# Design review: a minibinder for a phage head-tail connector protein

The starting design was an 84-residue helical minibinder that laid its third and fourth helices against a mostly helical face of the target, a phage head-tail connector protein from Eubacteriales.

Starting binder: SEMIKRILEEVFEKTSEFIDGKLSQEEMVKIVRKLRQKVKENASGENAERVVRHFKVVEIVARGGLREALEKVKAFNKLLIDAQ

Target sequence: MNNELLQDIKDYLNISWQDEKIDKNIAGMIKRGMAYLKDVAGVKELDFEEENNSRALLFDYVRYANSQALEMFSINFQSELLSLHLEYQAKALQEKKNENKSS

Modelled complex:
Amino acid sequence: MNNELLQDIKDYLNISWQDEKIDKNIAGMIKRGMAYLKDVAGVKELDFEEENNSRALLFDYVRYANSQALEMFSINFQSELLSLHLEYQAKALQEKKNENKSS
Amino acid sequence: SEMIKRILEEVFEKTSEFIDGKLSQEEMVKIVRKLRQKVKENASGENAERVVRHFKVVEIVARGGLREALEKVKAFNKLLIDAQ
Repeated sequence: MNNELLQDIKDYLNISWQDEKIDKNIAGMIKRGMAYLKDVAGVKELDFEEENNSRALLFDYVRYANSQALEMFSINFQSELLSLHLEYQAKALQEKKNENKSS
Repeated sequence: SEMIKRILEEVFEKTSEFIDGKLSQEEMVKIVRKLRQKVKENASGENAERVVRHFKVVEIVARGGLREALEKVKAFNKLLIDAQ
């Protein structure tokens, strides 16, 4: 995980100071959030660097985790999580279709 | 496989029942978890993994309870059935 993503999420959470313990905590939440979203999407890699749905969901995942409200994340973002899932399933099916035609 | 197709058909039917108010959230979540585990224990490969992942998302949407989201997972479930 790069330092720019960590700092962007800290800014989102209004954390303006440097503290190794806080940074380790937030980094752990980021790592778990990334794994969760990759599982929902069904892919090994997701782009969290460009402005997209995956990045927005990661930021809100960490916000909920940091507020000890993570149990509510999937409920409140069910539509966005579903859209992420369906988007990547559609891409996977289209990629199989293209491979059959081109190969 | 025929087993995966039958399980997908059962989830499709239970999703319809849930949308119609015939199942509680607790009942729906339990049913989906049981059927997901059955696929996980009795099948392998990319298709089985795709179905297991879909059922995890069905659970998310069942807990959230939004009708539009439920209709979308039901529609995708139908596509998975047809792809078997």

Binder V57, V61, K72 and V73 surrounded target L82, while binder I60 rested against target S74, Q78 and L81. Where helix 3 turned into a loop, binder G64 and L66 made backbone hydrogen bonds to target Q78. Farther out, binder K56 formed a salt bridge with target D39, and binder F76 lay against target L86 and Q89.

All structures and binding effects here are computed estimates that only experiments could confirm. Each design was made by editing the baseline, meaning the best binder up to that point.

## 1. E46D and R53Q

The E46D/R53Q variant was predicted to bind on par with the baseline, so neither edit was kept. In helix 3, Q53 preserved arginine's contact with target G42 and added packing and a hydrogen bond with target D39. Binder L80 also reached target L93, while position 46 had no steady partner either way. The added contacts brought no evident benefit.

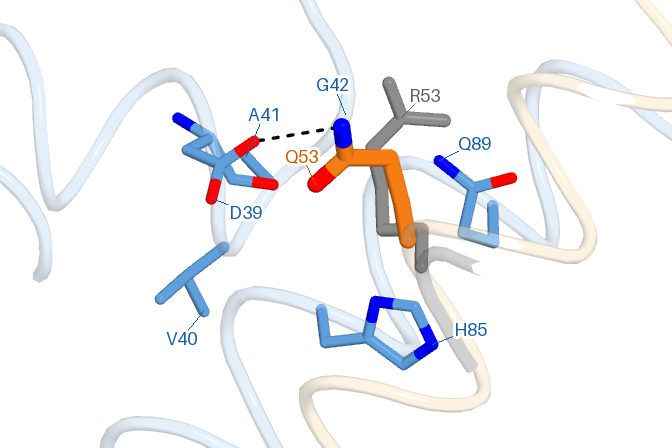
R53Q is shown near target D39, G42 and H85, with the old side chain gray, the new one orange and target residues blue. Each close-up shows one of several predicted models, with close polar atoms joined by dashes; a bond that most other predictions lack is treated as absent in the text.

## 2. R53F and V73L

Following R53F and V73L, the binder was expected to hold the target less tightly. F53 lay against target D39 and G42, and L73 in helix 4 met target L82 as valine had. A nonpolar ring may be a poor neighbor for an aspartate, though the larger leucine could also have been responsible.

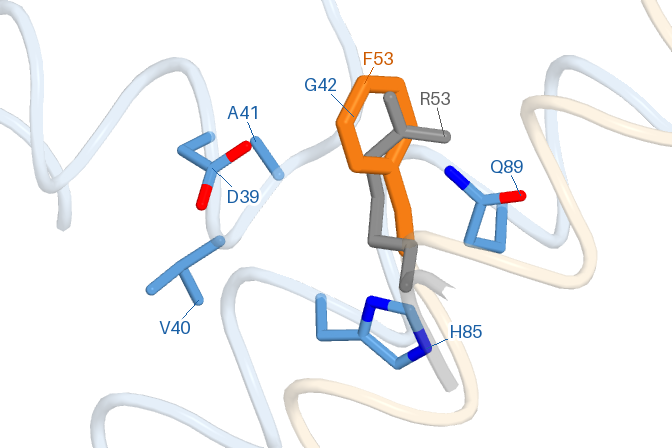
R53F is shown with target D39, G42 and H85.

## 3. G65T and A69F

For the G65T/A69F variant, predicted affinity declined sharply. Binder G65 in the loop had only grazed target Q78, and A69 in helix 4 had grazed target Q78 and L82. The edited binder could not be placed reliably. Threonine may have restricted the turn, or phenylalanine may have been too large for the space.

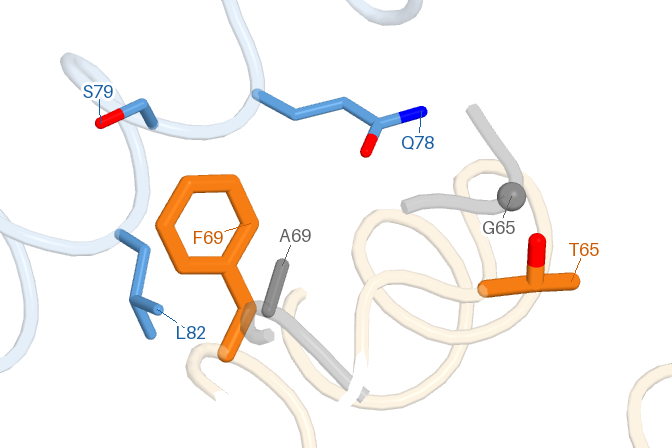
G65T and A69F are shown with target Q78, S79 and L82.

## 4. E46K and L66I

With E46K and L66I, computed affinity was greatly lowered relative to the baseline. Binder E46 had lacked a steady contact, whereas L66 had both leaned on and hydrogen-bonded to target Q78. No dependable bound arrangement emerged. Isoleucine branches next to the backbone and might have strained the loop, but the charge reversal cannot be excluded.

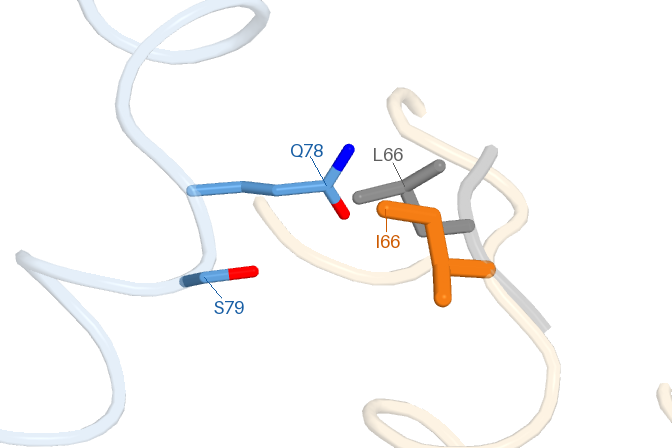
L66I is shown beside target Q78 and S79.

## 5. R53Y and V57T

Swapped into the baseline, R53Y and V57T severely impaired modelled binding. Binder R53 had touched target G42, and V57 had sat against target L82 and H85; afterward, the binder's position was uncertain. Threonine is about the size of valine, so any cost at 57 plausibly came from its polar hydroxyl, although tyrosine may have contributed too.

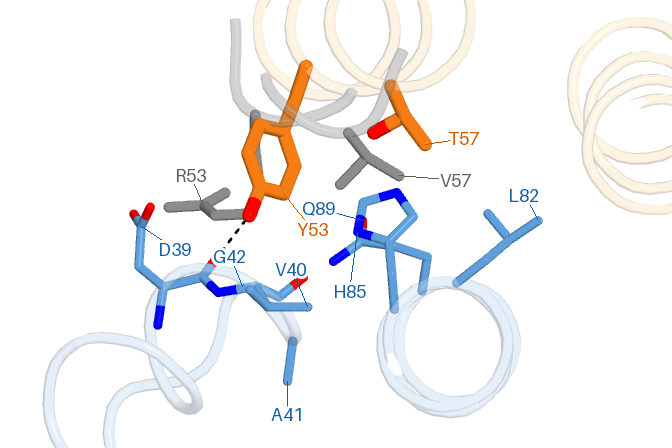
R53Y and V57T are shown with target D39, G42, L82 and H85.

## 6. R50P and I60L

The R50P/I60L variant was predicted to bind more weakly than the baseline. Proline removed a positive charge near target K96 and only brushed target Q89. L60 kept target S74 and Q78 but lost L81, and binder V57 came away from target L82, although binder L80 gained target L93. Either proline's disturbance of helix 3 or leucine's different shape could have loosened the central packing.

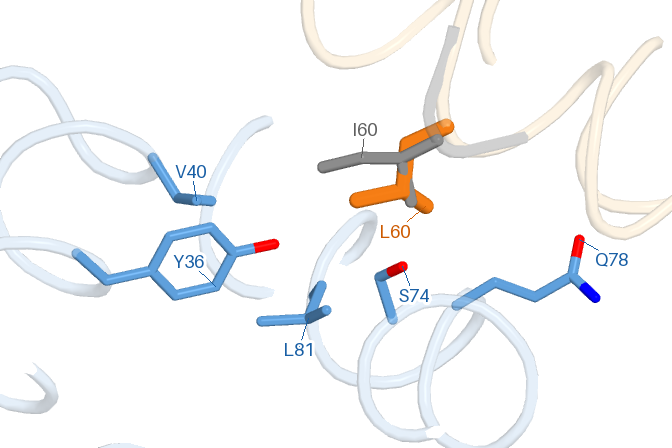
I60L is shown among target Y36, S74, Q78 and L81.

## 7. R53G and V57L

After R53G and V57L, the binder was expected to bind less tightly. The original side chains had met target G42, L82 and H85, but the new complex was too uncertain to assign contacts. Glycine could have destabilized helix 3, and leucine could have crowded a site that fitted valine.

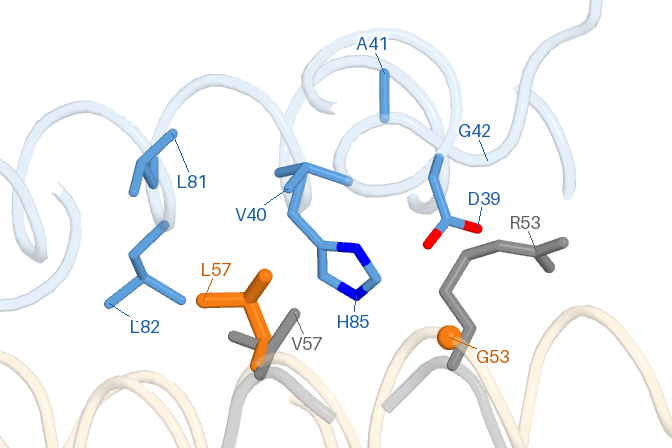
R53G and V57L are shown with target D39, G42, L82 and H85.

## 8. V29I and F76Q

For the V29I/F76Q variant, predicted affinity improved, and it became the baseline. Q76 in helix 4 retained target L86 but gave up the ring's contact with target Q89, while binder R63 gained packing against target I75. Position 29, in helix 2, made no steady target contact before or after. These contacts do not clearly explain the gain or show which edit supplied it.

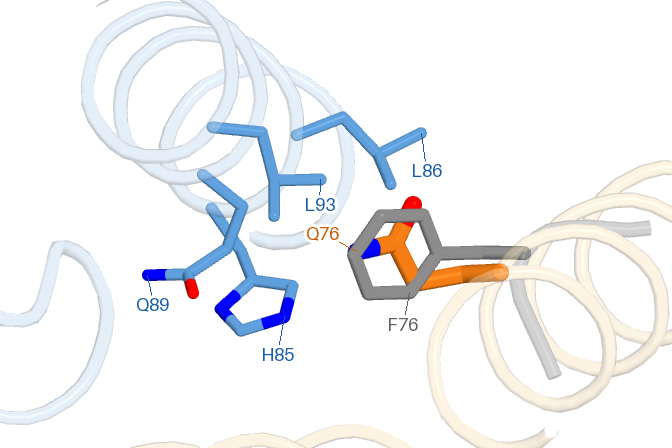
F76Q is shown with target H85, L86, Q89 and L93.

## 9. R53V and L66F

With R53V and L66F, computed affinity was lowered. In the new baseline, binder R53 formed a salt bridge with target D39 and hydrogen-bonded to its backbone. Valine lost both, keeping only the contact with target G42. F66 engaged target Q78 as leucine had, which makes the missing polar interactions the likelier cause.

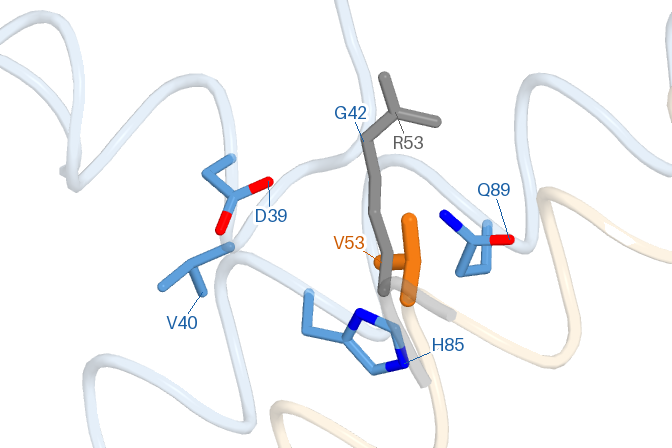
R53V is shown near target D39, G42 and H85.

## 10. H54E and A69Y

Introducing H54E and A69Y badly impaired predicted binding. Binder H54 in helix 3 had skimmed target H85, as A69 had target Q78 and L82, and the edited binder found no convincing placement. Together with design 3, this suggested too little room for an aromatic ring at 69, though neither design changed that position alone.

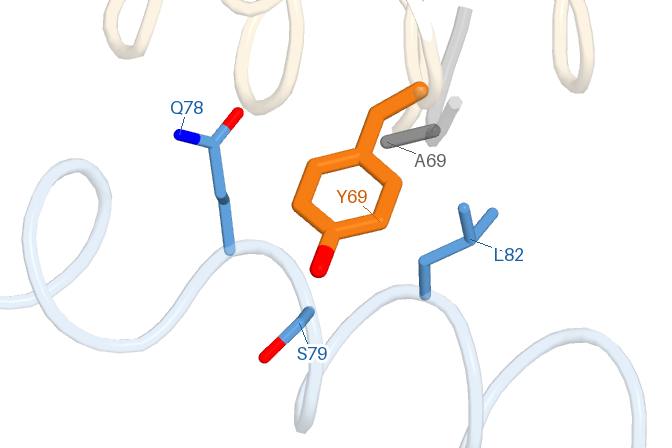
A69Y is shown with target Q78, S79 and L82.

## 11. G64H and L66S

The G64H/L66S variant was predicted to bind far more weakly than the baseline. Both original residues had made backbone hydrogen bonds to target Q78, and no trustworthy complex remained. Glycine at a helix end often adopts a geometry that other residues tolerate poorly, so histidine may have distorted the turn. Serine also offered less packing surface than leucine.

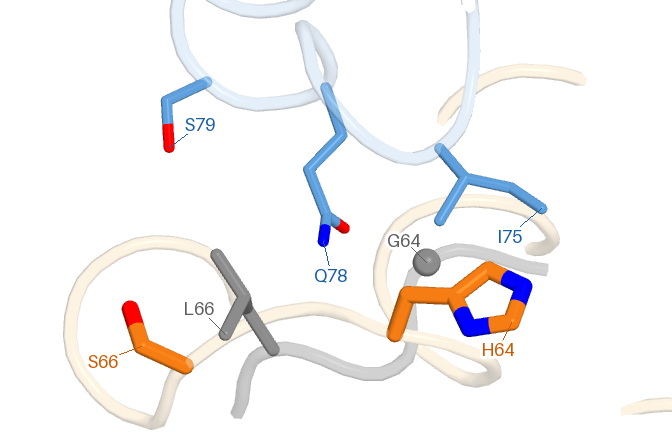
G64H and L66S are shown with target I75, Q78 and S79.

## 12. E46Q and R50K

Following E46Q and R50K, the binder was expected to hold the target much less tightly. In this baseline, binder E46 formed a salt bridge with target K96, perhaps offsetting the like charge of binder R50 nearby. Q46 lost that bridge, K50 scarcely reached target Q89, and binder V61 lost target L82. Apparently conservative edits at the edge thus seemed to affect the center as well.

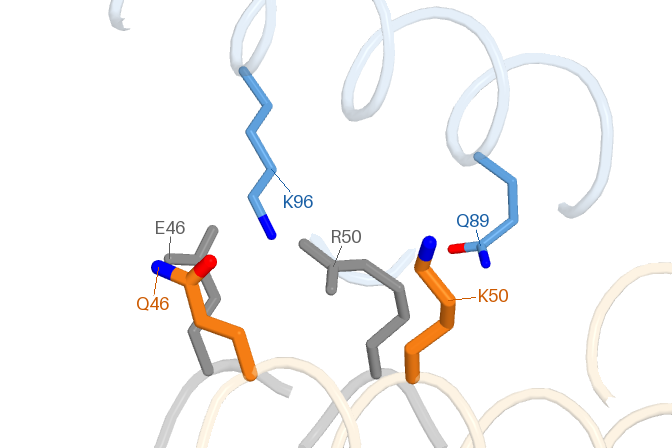
E46Q and R50K are shown with target Q89 and K96.

## 13. K56Q and L66D

For the K56Q/L66D variant, modelled affinity declined. In helix 3, Q56 replaced the salt bridge to target D39 with a hydrogen bond. D66 kept the backbone bond to target Q78 but no longer packed against it. Losing either the charge pairing or the loop's packing could account for the decline.

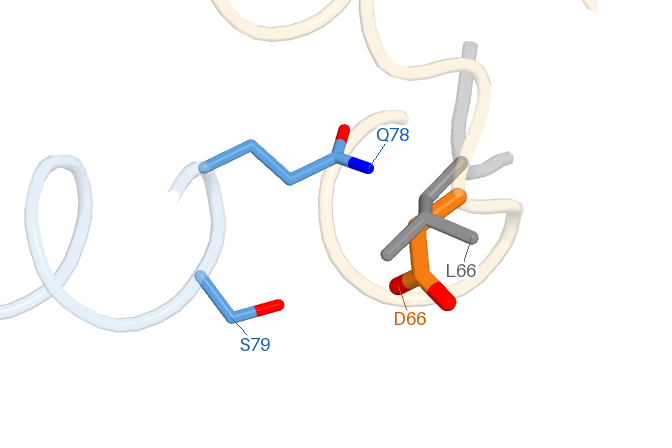
L66D is shown beside target Q78 and S79.

## 14. R53T and L66Y

With R53T and L66Y, predicted affinity fell below the baseline. T53 touched target G42 and H85 but lost arginine's salt bridge and hydrogen bond to target D39. Y66 still rested on target Q78, without the backbone bond. Packing apparently did not compensate for the lost polar interactions.

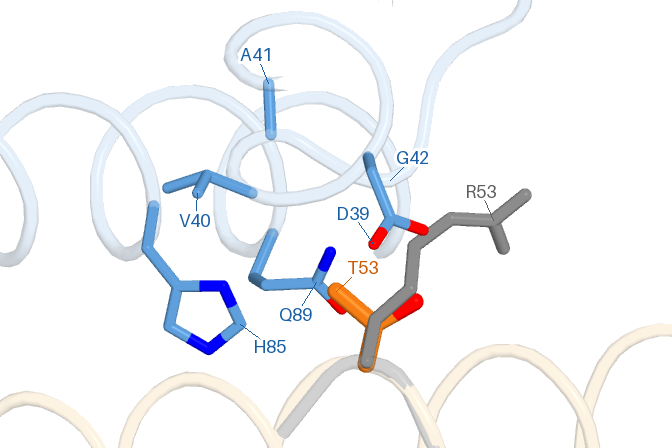
R53T is shown near target D39, G42 and H85.

## 15. L66K and A69N

Swapped into the baseline, L66K and A69N boosted predicted binding, and both were carried forward. K66 preserved the backbone bond and packing with target Q78. Where alanine had hardly made contact, N69 hydrogen-bonded to target Q78 and S79 and packed against target L82. A compact amide seems well suited to this polar rim, although lysine's share of the gain was not isolated.

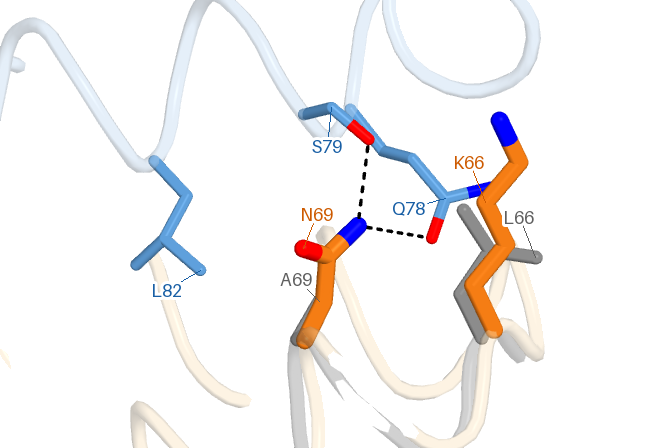
L66K and A69N are shown with target Q78, S79 and L82.

## 16. H54F and E59V

The H54F/E59V variant was predicted to bind much more weakly than the baseline. F54 made fuller contact with target H85 than histidine had, and position 59 in helix 3 still had no steady partner. However, the interface shifted. Binder V57 gained target V40, and binder I60 and R63 gained hydrogen bonds to target Q78 and E71, respectively. Binder I60 left target S74, and binder G64 and K66 lost their backbone bonds to target Q78, losses that plausibly outweighed the gains.

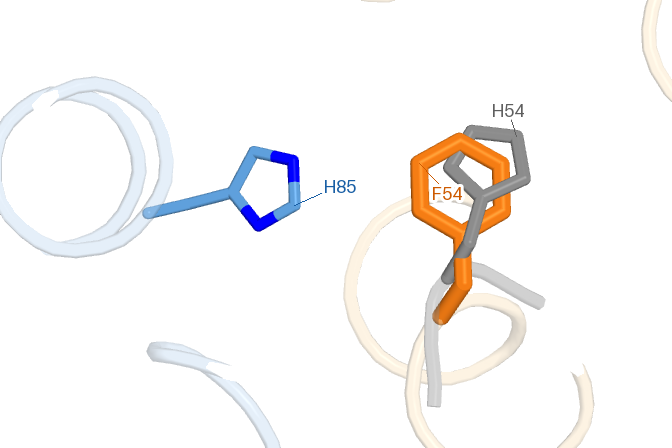
H54F is shown beside target H85, with the old binder laid onto the new pose.

## 17. H54F and Q76F

Following H54F and Q76F, the binder was expected to bind more tightly, and it became the baseline. F54 again lay on target H85, while the restored F76 extended from target L86 to Q89, A90 and L93. Binder R50 hydrogen-bonded to target Q89 and joined binder L80 against target L93.

The rings may work together, since F76 reached farther along the target helix than it had alongside H54. That could explain why both removing and restoring it accompanied gains. The result also pointed to E59V, or F54 without F76, as the trouble in design 16.

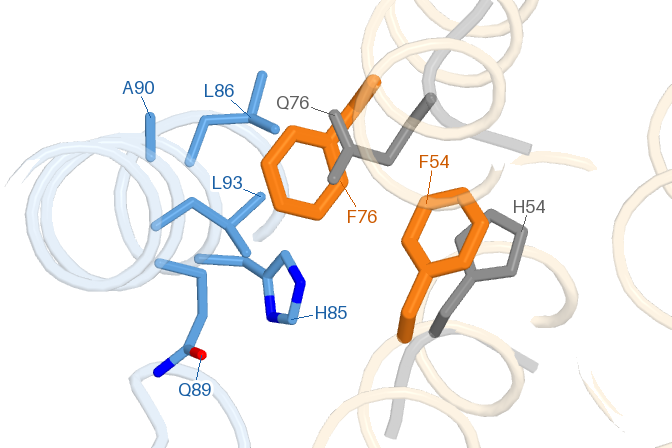
H54F and Q76F are shown with target H85, L86, Q89, A90 and L93.

## 18. F54L and F76I

For the F54L/F76I variant, computed affinity declined steeply. L54 only grazed target H85, and I76 retained just target L86. Binder R50 lost target Q89 and L93, and binder R53 lost its bond to the backbone of target D39. Hydrophobic character alone seemed insufficient without the reach and flat faces of the rings.

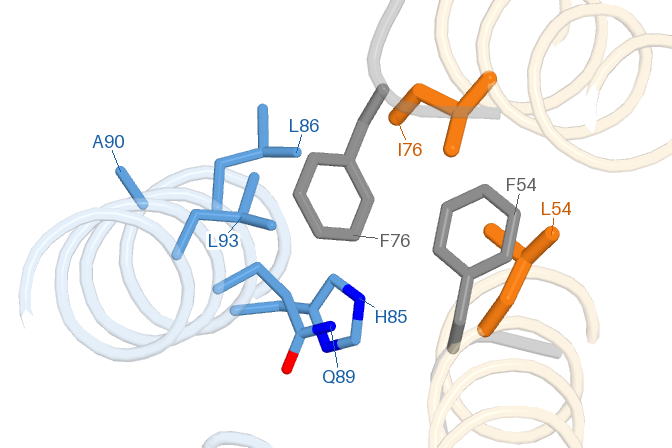
F54L and F76I are shown with target H85, L86, Q89, A90 and L93.

## 19. F54L and N69D

With F54L and N69D, predicted affinity was lowered relative to the baseline. L54 again gave up most of the contact with target H85. D69 kept its interactions with target S79 and L82 but lost the hydrogen bond to target Q78, perhaps because aspartate lacks asparagine's side-chain donor. Either loss could have mattered.

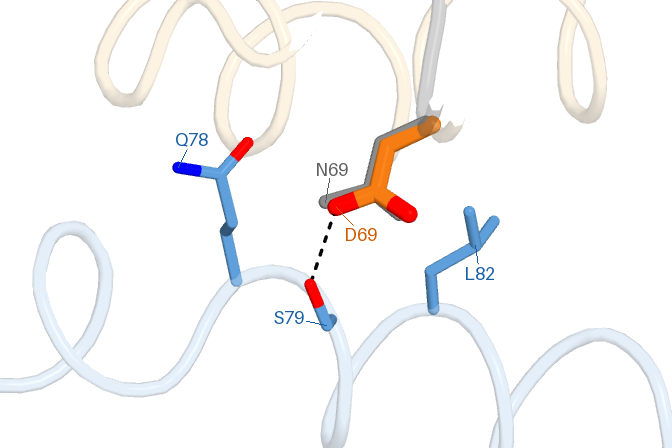
N69D is shown with target Q78, S79 and L82.

## The resulting binder

Design 17 was the best overall, with far better predicted binding than the start. It carried V29I, H54F, L66K and A69N, with position 76 back at phenylalanine.

Final sequence: SEMIKRILEEVFEKTSEFIDGKLSQEEMIKIVRKLRQKVKENASGENAERVVRFFKVVEIVARGGKRENLEKVKAFNKLLIDAQ

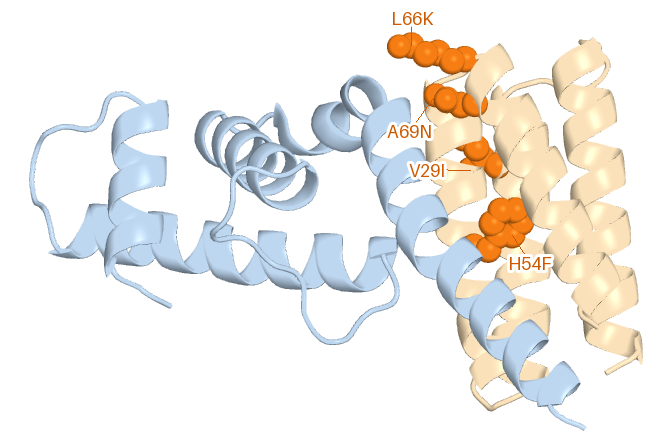
The whole final complex is shown with the target pale blue, the binder pale orange and the side chains that differ from the start as orange spheres.

## What this target wants from a binder

The predictions favor close packing around target L81 and L82, supplied by binder V57, I60, V61, K72 and V73. Beside it, they favor backbone hydrogen bonds from binder G64 and K66 to target Q78, with a small amide at 69 reaching target Q78 and S79. Phenylalanines at binder 54 and 76 together extend the packing from target H85 to L93. Long, positive side chains at binder 53 and 56 suit target D39, although glutamine at 53 was tolerated in the starting design.

The predictions argue against aromatic bulk at binder 69, replacing the glycines at 64 and 65, short or aromatic residues at 53, and exchanging the rings at 54 and 76 for aliphatic side chains. Even modest substitutions at 57 and 60, or at 46 and 50 near target K96, accompanied losses, as did every replacement at 66 except lysine. Because all edits came in pairs, these preferences remain inferences, best supported where several designs agreed.